Side-chain swaps in an antibody against PqqD

The target was PqqD, the pyrroloquinoline quinone biosynthesis peptide chaperone of Actinomadura.

Target sequence: MGDHPGRPGQGAGRAGLQVRRAVVAAGRGRARLRAEVNAAEWRPRIRRGIVLRWDGVRESDILLMPERVVVLNPQAGQILRLCDGTRTAADISTILAERFPNAPVATEVPTFLRRIQDQGWFA

Starting antibody Fv, numbered sequentially along each chain: VH: EVQLVESGPALVKPTQTLTLTCSFSGFSLSTSGVGVSWIRQPPGKALEWLALIKYIWDSDYITYSSSLKTRLTISKDTSKSQVVLTMTNMDPVDTATYYCARTRRLSSYLPSEFYLWGRGTLVTVSS VL: QPVLTQPPSASGTPGQRVTISCSGSSSNFGRYTISWYQQVPGTAPKLLIYGNNKRPSGVPDRFSGSKSATSASLAISGLQSEDEADYYCAAGDEISGGVAVFGGGTKLTVL

In silico complex, binder last:
Amino acid sequence: MGDHPGRPGQGAGRAGLQVRRAVVAAGRGRARLRAEVNAAEWRPRIRRGIVLRWDGVRESDILLMPERVVVLNPQAGQILRLCDGTRTAADISTILAERFPNAPVATEVPTFLRRIQDQGWFA
Amino acid sequence: EVQLVESGPALVKPTQTLTLTCSFSGFSLSTSGVGVSWIRQPPGKALEWLALIKYIWDSDYITYSSSLKTRLTISKDTSKSQVVLTMTNMDPVDTATYYCARTRRLSSYLPSEFYLWGRGTLVTVSS
Amino acid sequence: QPVLTQPPSASGTPGQRVTISCSGSSSNFGRYTISWYQQVPGTAPKLLIYGNNKRPSGVPDRFSGSKSATSASLAISGLQSEDEADYYCAAGDEISGGVAVFGGGTKLTVL
């Protein structure tokens, strides 16, 4: 069901994810974790116990975790593949704006990074 | 099953405009991250990438070979499951087999990784 | 646009390991992502390696790819007669908006 946008604001124009086996983390916001990060200096990196890879069967990027698989849409995959510890949110937004001139990356990148940080999936 | 089939004229006269259609099944160009490219190969020569159209971030993104950019137009008709390439001012050196290819759905490593190919259609440009 | 240079031909005997190189003329080669394609004469190309070194499902593990700052290589171990084909590298640059370029191709002969 990668073709079907779930909501008007989450469809093809936005970064999104689906937790395949459980929805435990889907609505969990952690303002405490976000508040501890200096957005201007922060260089997000996926936690070492989590593997980002392409899944040919699902035709999607996925995050492999010890107890679950998270399916990513293409926009989420584009953002997370730039999260290697060397780039700030501004760097990521600049790269994606050059790749996709009309994409809403100035708002989508920080929002998505906070969502992943709130999940605890960054180092 | 995913398939792509190229169609168009087998013969074109110099200066004419070539229109090629890629008809596909098993996927949609409304699916985020999906793209189609055109690649050509003159007889006995190397592959040459021509153009890409890809849907992501709620928009179509189009890129062209820099050397041929002024002669190429790529478009899609999502309702017909087709991608169309138009190439103006054809010349005998443009004689080639023309392929369409679906890119990988996720293009974060290579926006032009050509995962699935059509069988190609030979276009001869004779003076 | 990078220019990708491949040797025009390569050869080996069954069972040998053969490498095919792909080098760029640009100082920016290190940022490019390399893919490899196999083309048996009379057929469409087939994706063999993507993302510098990854194999799609169905490609034998005797095919491998590697990349450095200045070049890329396709290695074929345990060479078989069915490996006789043309091999193309391709480069993509995600920063400059999805432009692609192919190398000139290498004709591999299995002796």

All structures and binding effects described here were computed, not measured.

1. The first round tried heavy-chain L106R+S107T in CDR-H3. The leucine lay against target W54, D61, P74 and G77, while the serine grazed Q78. For binding to the target, the pair was predicted to be harmful, and the starting design remained the incumbent. No reliable pose emerged, but a long, charged arginine may have suited this partly nonpolar site poorly.

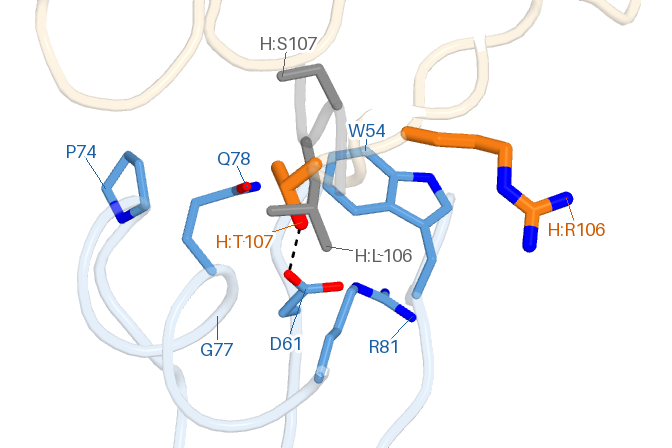
Heavy-chain L106R+S107T near target W54, D61, P74 and Q78, with old side chains gray, new ones orange and target residues blue. These views use one predicted model apiece and draw its polar contacts as dashes; the text follows the consensus of the predictions, so the two can differ.

2. Heavy-chain S32D+R104P replaced a CDR-H1 serine that touched target P74 and hydrogen-bonded to Q75, and a CDR-H3 arginine resting on target W54. Computed binding improved, and both swaps were carried forward. The aspartate kept the serine's contacts, whereas the proline only brushed W54. New hydrogen bonds joined heavy-chain W57 to target E108 and heavy-chain S108 to target D61. The loops may have settled more favorably, though neither swap could be credited alone.

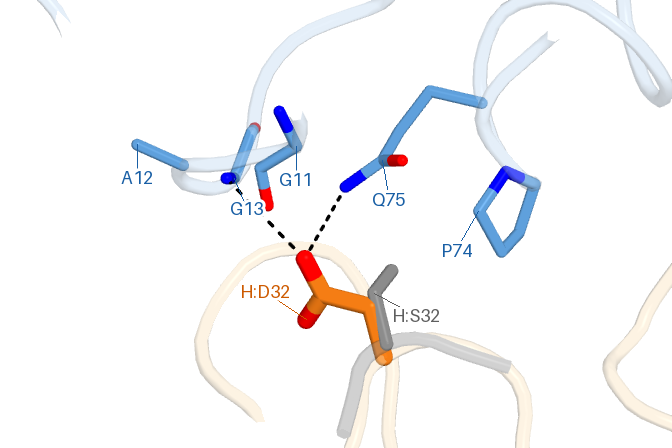
Heavy-chain S32D beside target G13, P74 and Q75.

3. Heavy-chain P104R+L106I changed the proline skirting target W54 and the leucine, which now lay on target Q78 and F100. Binding-wise, the variant was predicted to be severely impaired. It could not be placed with confidence; isoleucine's branching close to the backbone possibly disturbed the loop.

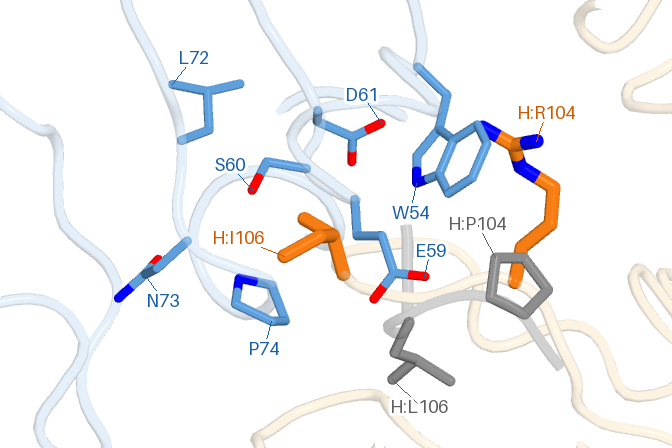
Heavy-chain P104R+L106I, overlaid on the earlier pose, near target W54, D61 and P74.

4. Heavy-chain Y61V+R102T involved two loops. The CDR-H2 tyrosine met target F100 and P101 and hydrogen-bonded to the N102 backbone; the CDR-H3 arginine formed a salt bridge with target E59. Once both swaps were in the sequence, predicted affinity was far lower. The pose was uncertain, and losing the ring, the charge or both could have been responsible.

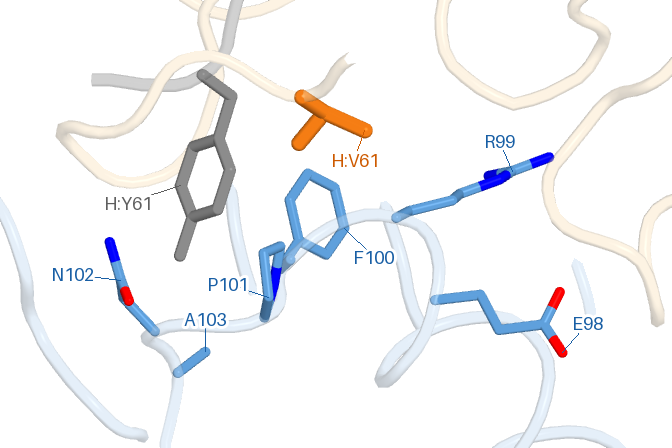
Heavy-chain Y61V beside target F100, P101 and N102.

5. Heavy-chain I56T+L106V shortened a CDR-H2 isoleucine touching target P74, Q75 and F100, and the leucine on target Q78 and F100. The modelled effect on binding was harmful. The threonine kept F100 and hydrogen-bonded to Q75, while the valine lay against target E59, S60, D61 and P74. Heavy-chain W57 traded its hydrogen bond to target E108 for one to Q78. The new polar contacts probably did not repay thinner nonpolar coverage of F100.

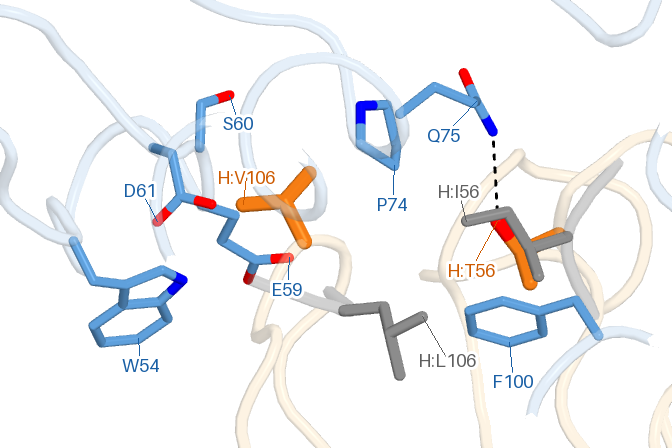
Heavy-chain I56T+L106V among target D61, P74, Q75 and F100.

6. Heavy-chain Y61Q+L106F altered the tyrosine and leucine that both leaned on target F100. Relative to the incumbent, computed binding weakened sharply. With no dependable pose, either a polar amide replacing one ring or crowding by the newly added ring remained a possible cause.

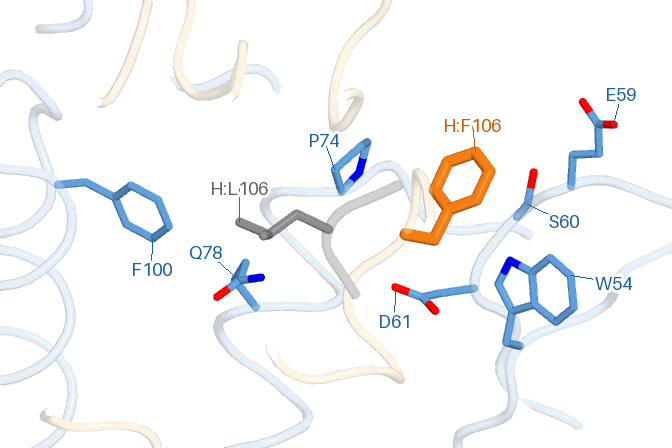
Heavy-chain L106F near target W54, P74, Q78 and F100.

7. Heavy-chain P104V+L106R exchanged the proline at the edge of target W54 and the leucine against target Q78 and F100. In binding terms, the variant was modelled as greatly impaired. Its placement was unresolved, but the result echoed round 1, suggesting that arginine was unwelcome at heavy-chain position 106.

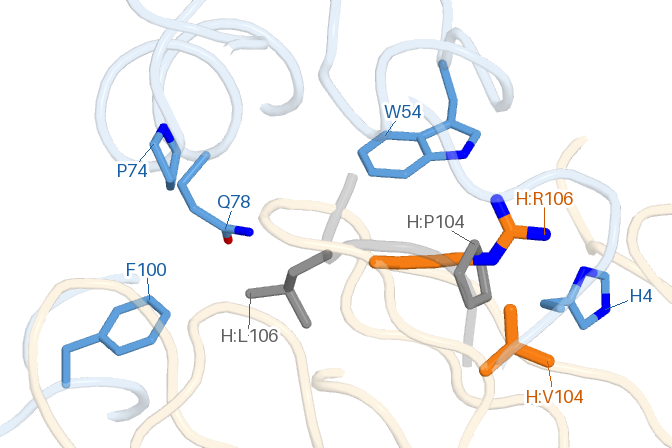
Heavy-chain P104V+L106R with target W54, Q78 and F100.

8. Heavy-chain G33W+Y61L replaced a CDR-H1 glycine that just reached target P74, and the tyrosine on target F100 and P101. With these swaps in place, expected affinity fell steeply. No convincing pose was found. Tryptophan may have crowded the loop, and leucine lacked the tyrosine's flat face and hydroxyl.

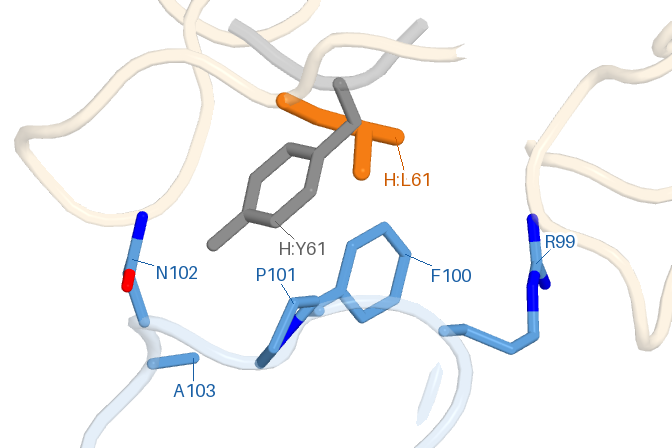
Heavy-chain Y61L next to target F100, P101 and N102.

9. Heavy-chain W57F + light-chain Y50V spanned both chains. The CDR-H2 tryptophan contacted target Q75, F100, A103, P104 and E108, hydrogen-bonding to the last; the framework tyrosine grazed target W54. For target binding, the pair was predicted to be very harmful. The geometry was uncertain, but phenylalanine's smaller ring, with no hydrogen-bond donor, was a plausible contributor.

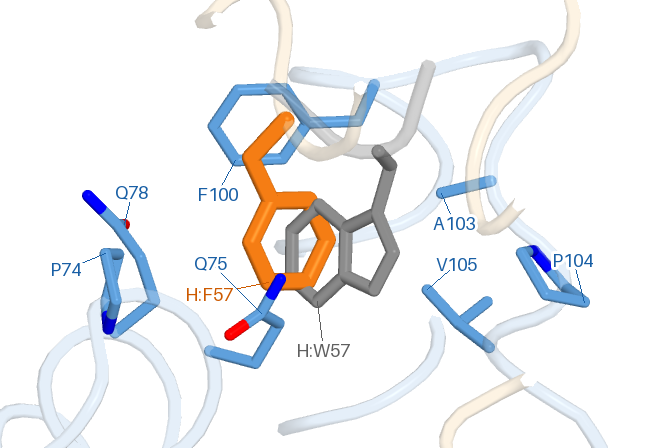
Heavy-chain W57F among target Q75, F100, A103 and P104.

10. Heavy-chain Y61L+S108Q changed the tyrosine on target F100 and P101, and a CDR-H3 serine whose backbone hydrogen-bonded to target D61 and R81 and whose hydroxyl also engaged D61. Binding was computed to be much weaker than the incumbent's. No trustworthy pose resulted. Besides the loss of the ring, glutamine may have been too long for the serine's close-range bonding.

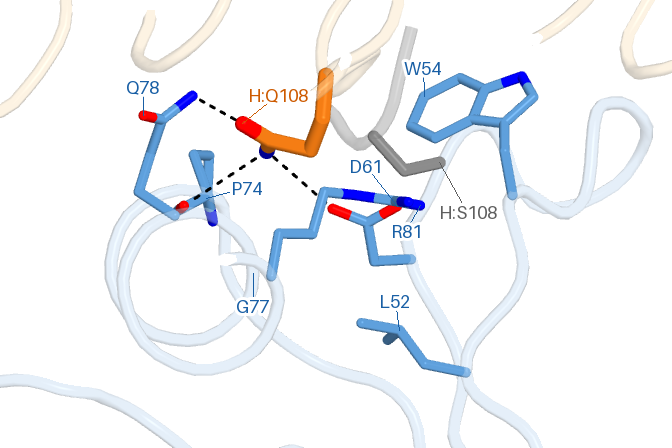
Heavy-chain S108Q near target L52, D61 and R81.

11. Heavy-chain G33I+Y61F revisited the glycine near target P74 and the tyrosine bonded to the target N102 backbone. Binding-wise, the prediction was a badly impaired variant, and its pose stayed undefined. Phenylalanine preserved the ring, so the missing hydroxyl or the bulk replacing glycine might have accounted for the loss.

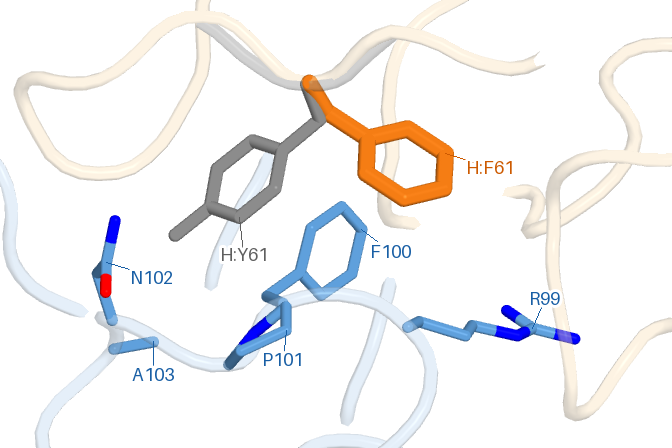
Heavy-chain Y61F, overlaid on the earlier pose, beside target F100, P101 and N102.

12. Heavy-chain L106G+S107Y replaced the leucine on target Q78 and F100, and a serine whose backbone hydrogen-bonded to Q78. Once both were introduced, predicted affinity was about the same, and the incumbent stayed. The glycine backbone now bonded to Q78, while the tyrosine lay against target L52, D61 and R81, its backbone bonding to D61. Heavy-chain R105 gained contact with target W54. These additions may have offset the missing leucine.

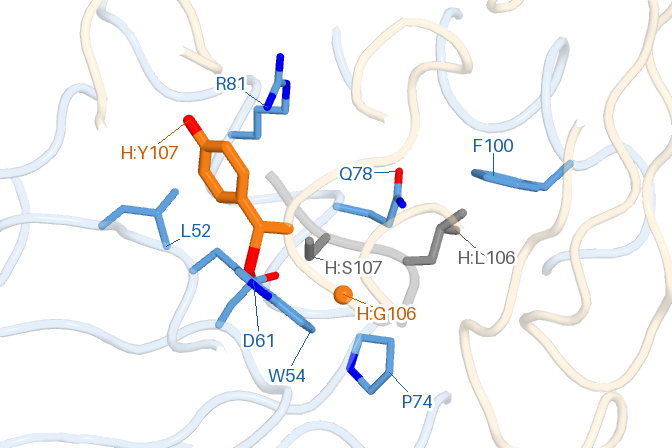
Heavy-chain L106G+S107Y among target L52, D61, Q78 and R81.

13. Heavy-chain D32S+S108Q reverted the aspartate at target P74 and Q75 and lengthened the serine bonded to target D61 and R81. The predicted effect on binding was strongly harmful. No pose was secure, though a second large loss involving S108Q cast suspicion on the glutamine without isolating it.

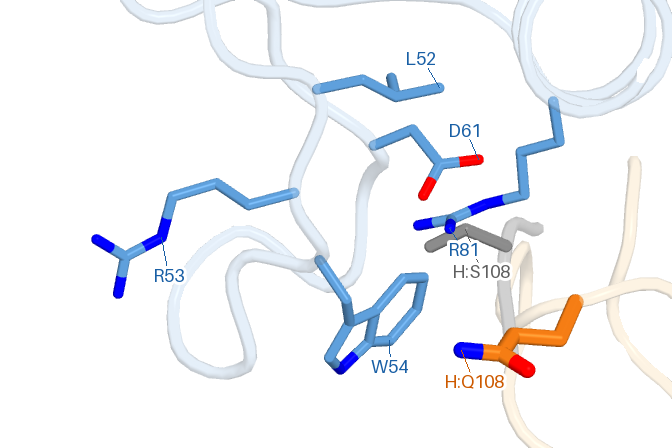
Heavy-chain S108Q with target W54, D61 and R81.

14. Heavy-chain I56V+Y61R altered the isoleucine on target P74, Q75 and F100, and the tyrosine on target F100 and P101. Against the incumbent, modelled binding weakened greatly, leaving no clear pose. Trimming one side chain and charging the other probably left F100 a poorer nonpolar partner.

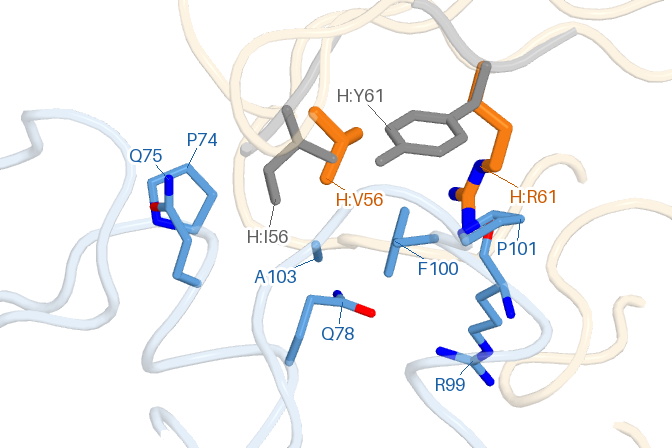
Heavy-chain I56V+Y61R, overlaid on the earlier pose, near target P74, Q75, F100 and P101.

15. Heavy-chain P104L + light-chain I95Y changed the proline brushing target W54 and a CDR-L3 isoleucine brushing target I95 and R99. In predicted binding, the variant was essentially unchanged, and it was not retained. The leucine scarcely reached target E59, and the tyrosine only grazed target I95. Light-chain Y50 gained a hydrogen bond to target W54, and heavy-chain D32 packed against target Q75, but the hydrogen bonds acquired in round 2 disappeared. Gains and losses perhaps cancelled.

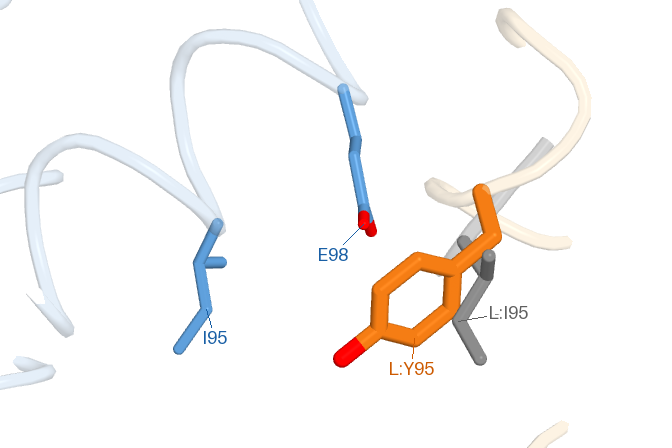
Light-chain I95Y near target I95 and E98, with the old binder overlaid on the new pose.

16. Heavy-chain K54Q+P104R replaced a CDR-H2 lysine with no persistent target contact, and the proline bordering target W54. Once these swaps were in the sequence, predicted affinity was far higher, and the variant became the incumbent. The glutamine hydrogen-bonded to target R99 and the restored arginine lay on W54, although light-chain E94 lost a salt bridge to target R81. A neutral amide plausibly suited R99 better than a like-charged lysine, but the two swaps were not tested separately. The result also suggested that L106I had been the liability in round 3.

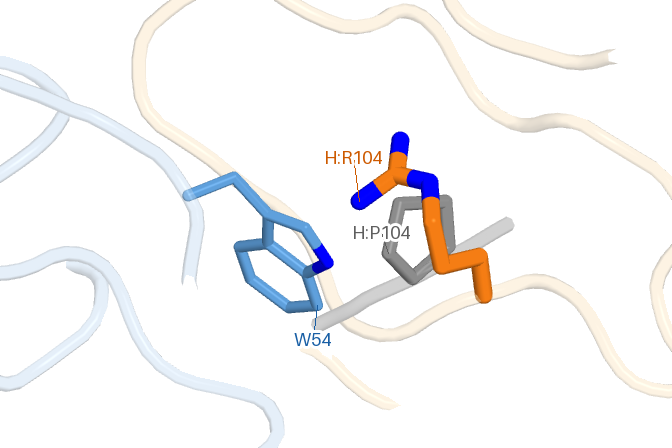
Heavy-chain P104R beside target W54.

The best design came from round 16, with a confidently modelled interface and predicted binding far better than at the start. Because heavy-chain position 104 had returned to arginine, its net change was heavy-chain S32D+K54Q.

Final sequence: VH: EVQLVESGPALVKPTQTLTLTCSFSGFSLSTDGVGVSWIRQPPGKALEWLALIQYIWDSDYITYSSSLKTRLTISKDTSKSQVVLTMTNMDPVDTATYYCARTRRLSSYLPSEFYLWGRGTLVTVSS VL: QPVLTQPPSASGTPGQRVTISCSGSSSNFGRYTISWYQQVPGTAPKLLIYGNNKRPSGVPDRFSGSKSATSASLAISGLQSEDEADYYCAAGDEISGGVAVFGGGTKLTVL

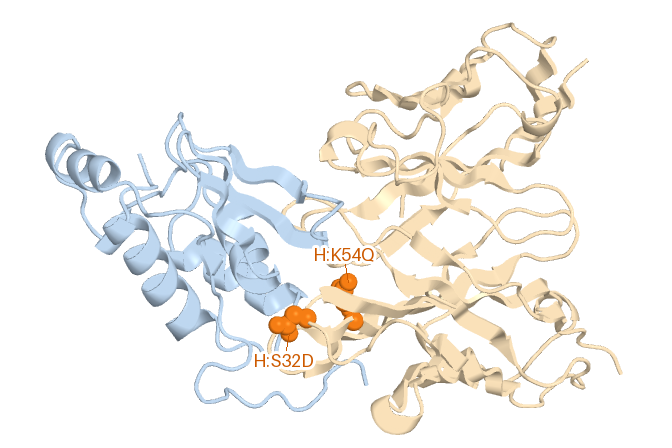
The whole final complex, target pale blue and binder pale orange, with the heavy-chain S32D+K54Q side chains as orange spheres.

The predictions favored nonpolar and aromatic side chains around target F100, supplied by heavy-chain I56, W57, Y61 and L106, with the tryptophan and tyrosine also hydrogen-bonding to the target backbone. Target W54 formed a second center, covered by heavy-chain R104, S107, Y109 and L110 and light-chain Y50. The favored polar partners on the heavy chain were D32 for target Q75, a neutral Q54 for target R99, a positive R102 for target E59 and a small S108 for target D61.

Since every round paired two swaps, what to avoid remained an inference. The predictions disfavored all variants that replaced heavy-chain I56, W57, Y61, R102 or S108, or enlarged heavy-chain G33. At heavy-chain position 106 they favored keeping leucine, whose removal was tolerated only when glycine took its place beside a new tyrosine.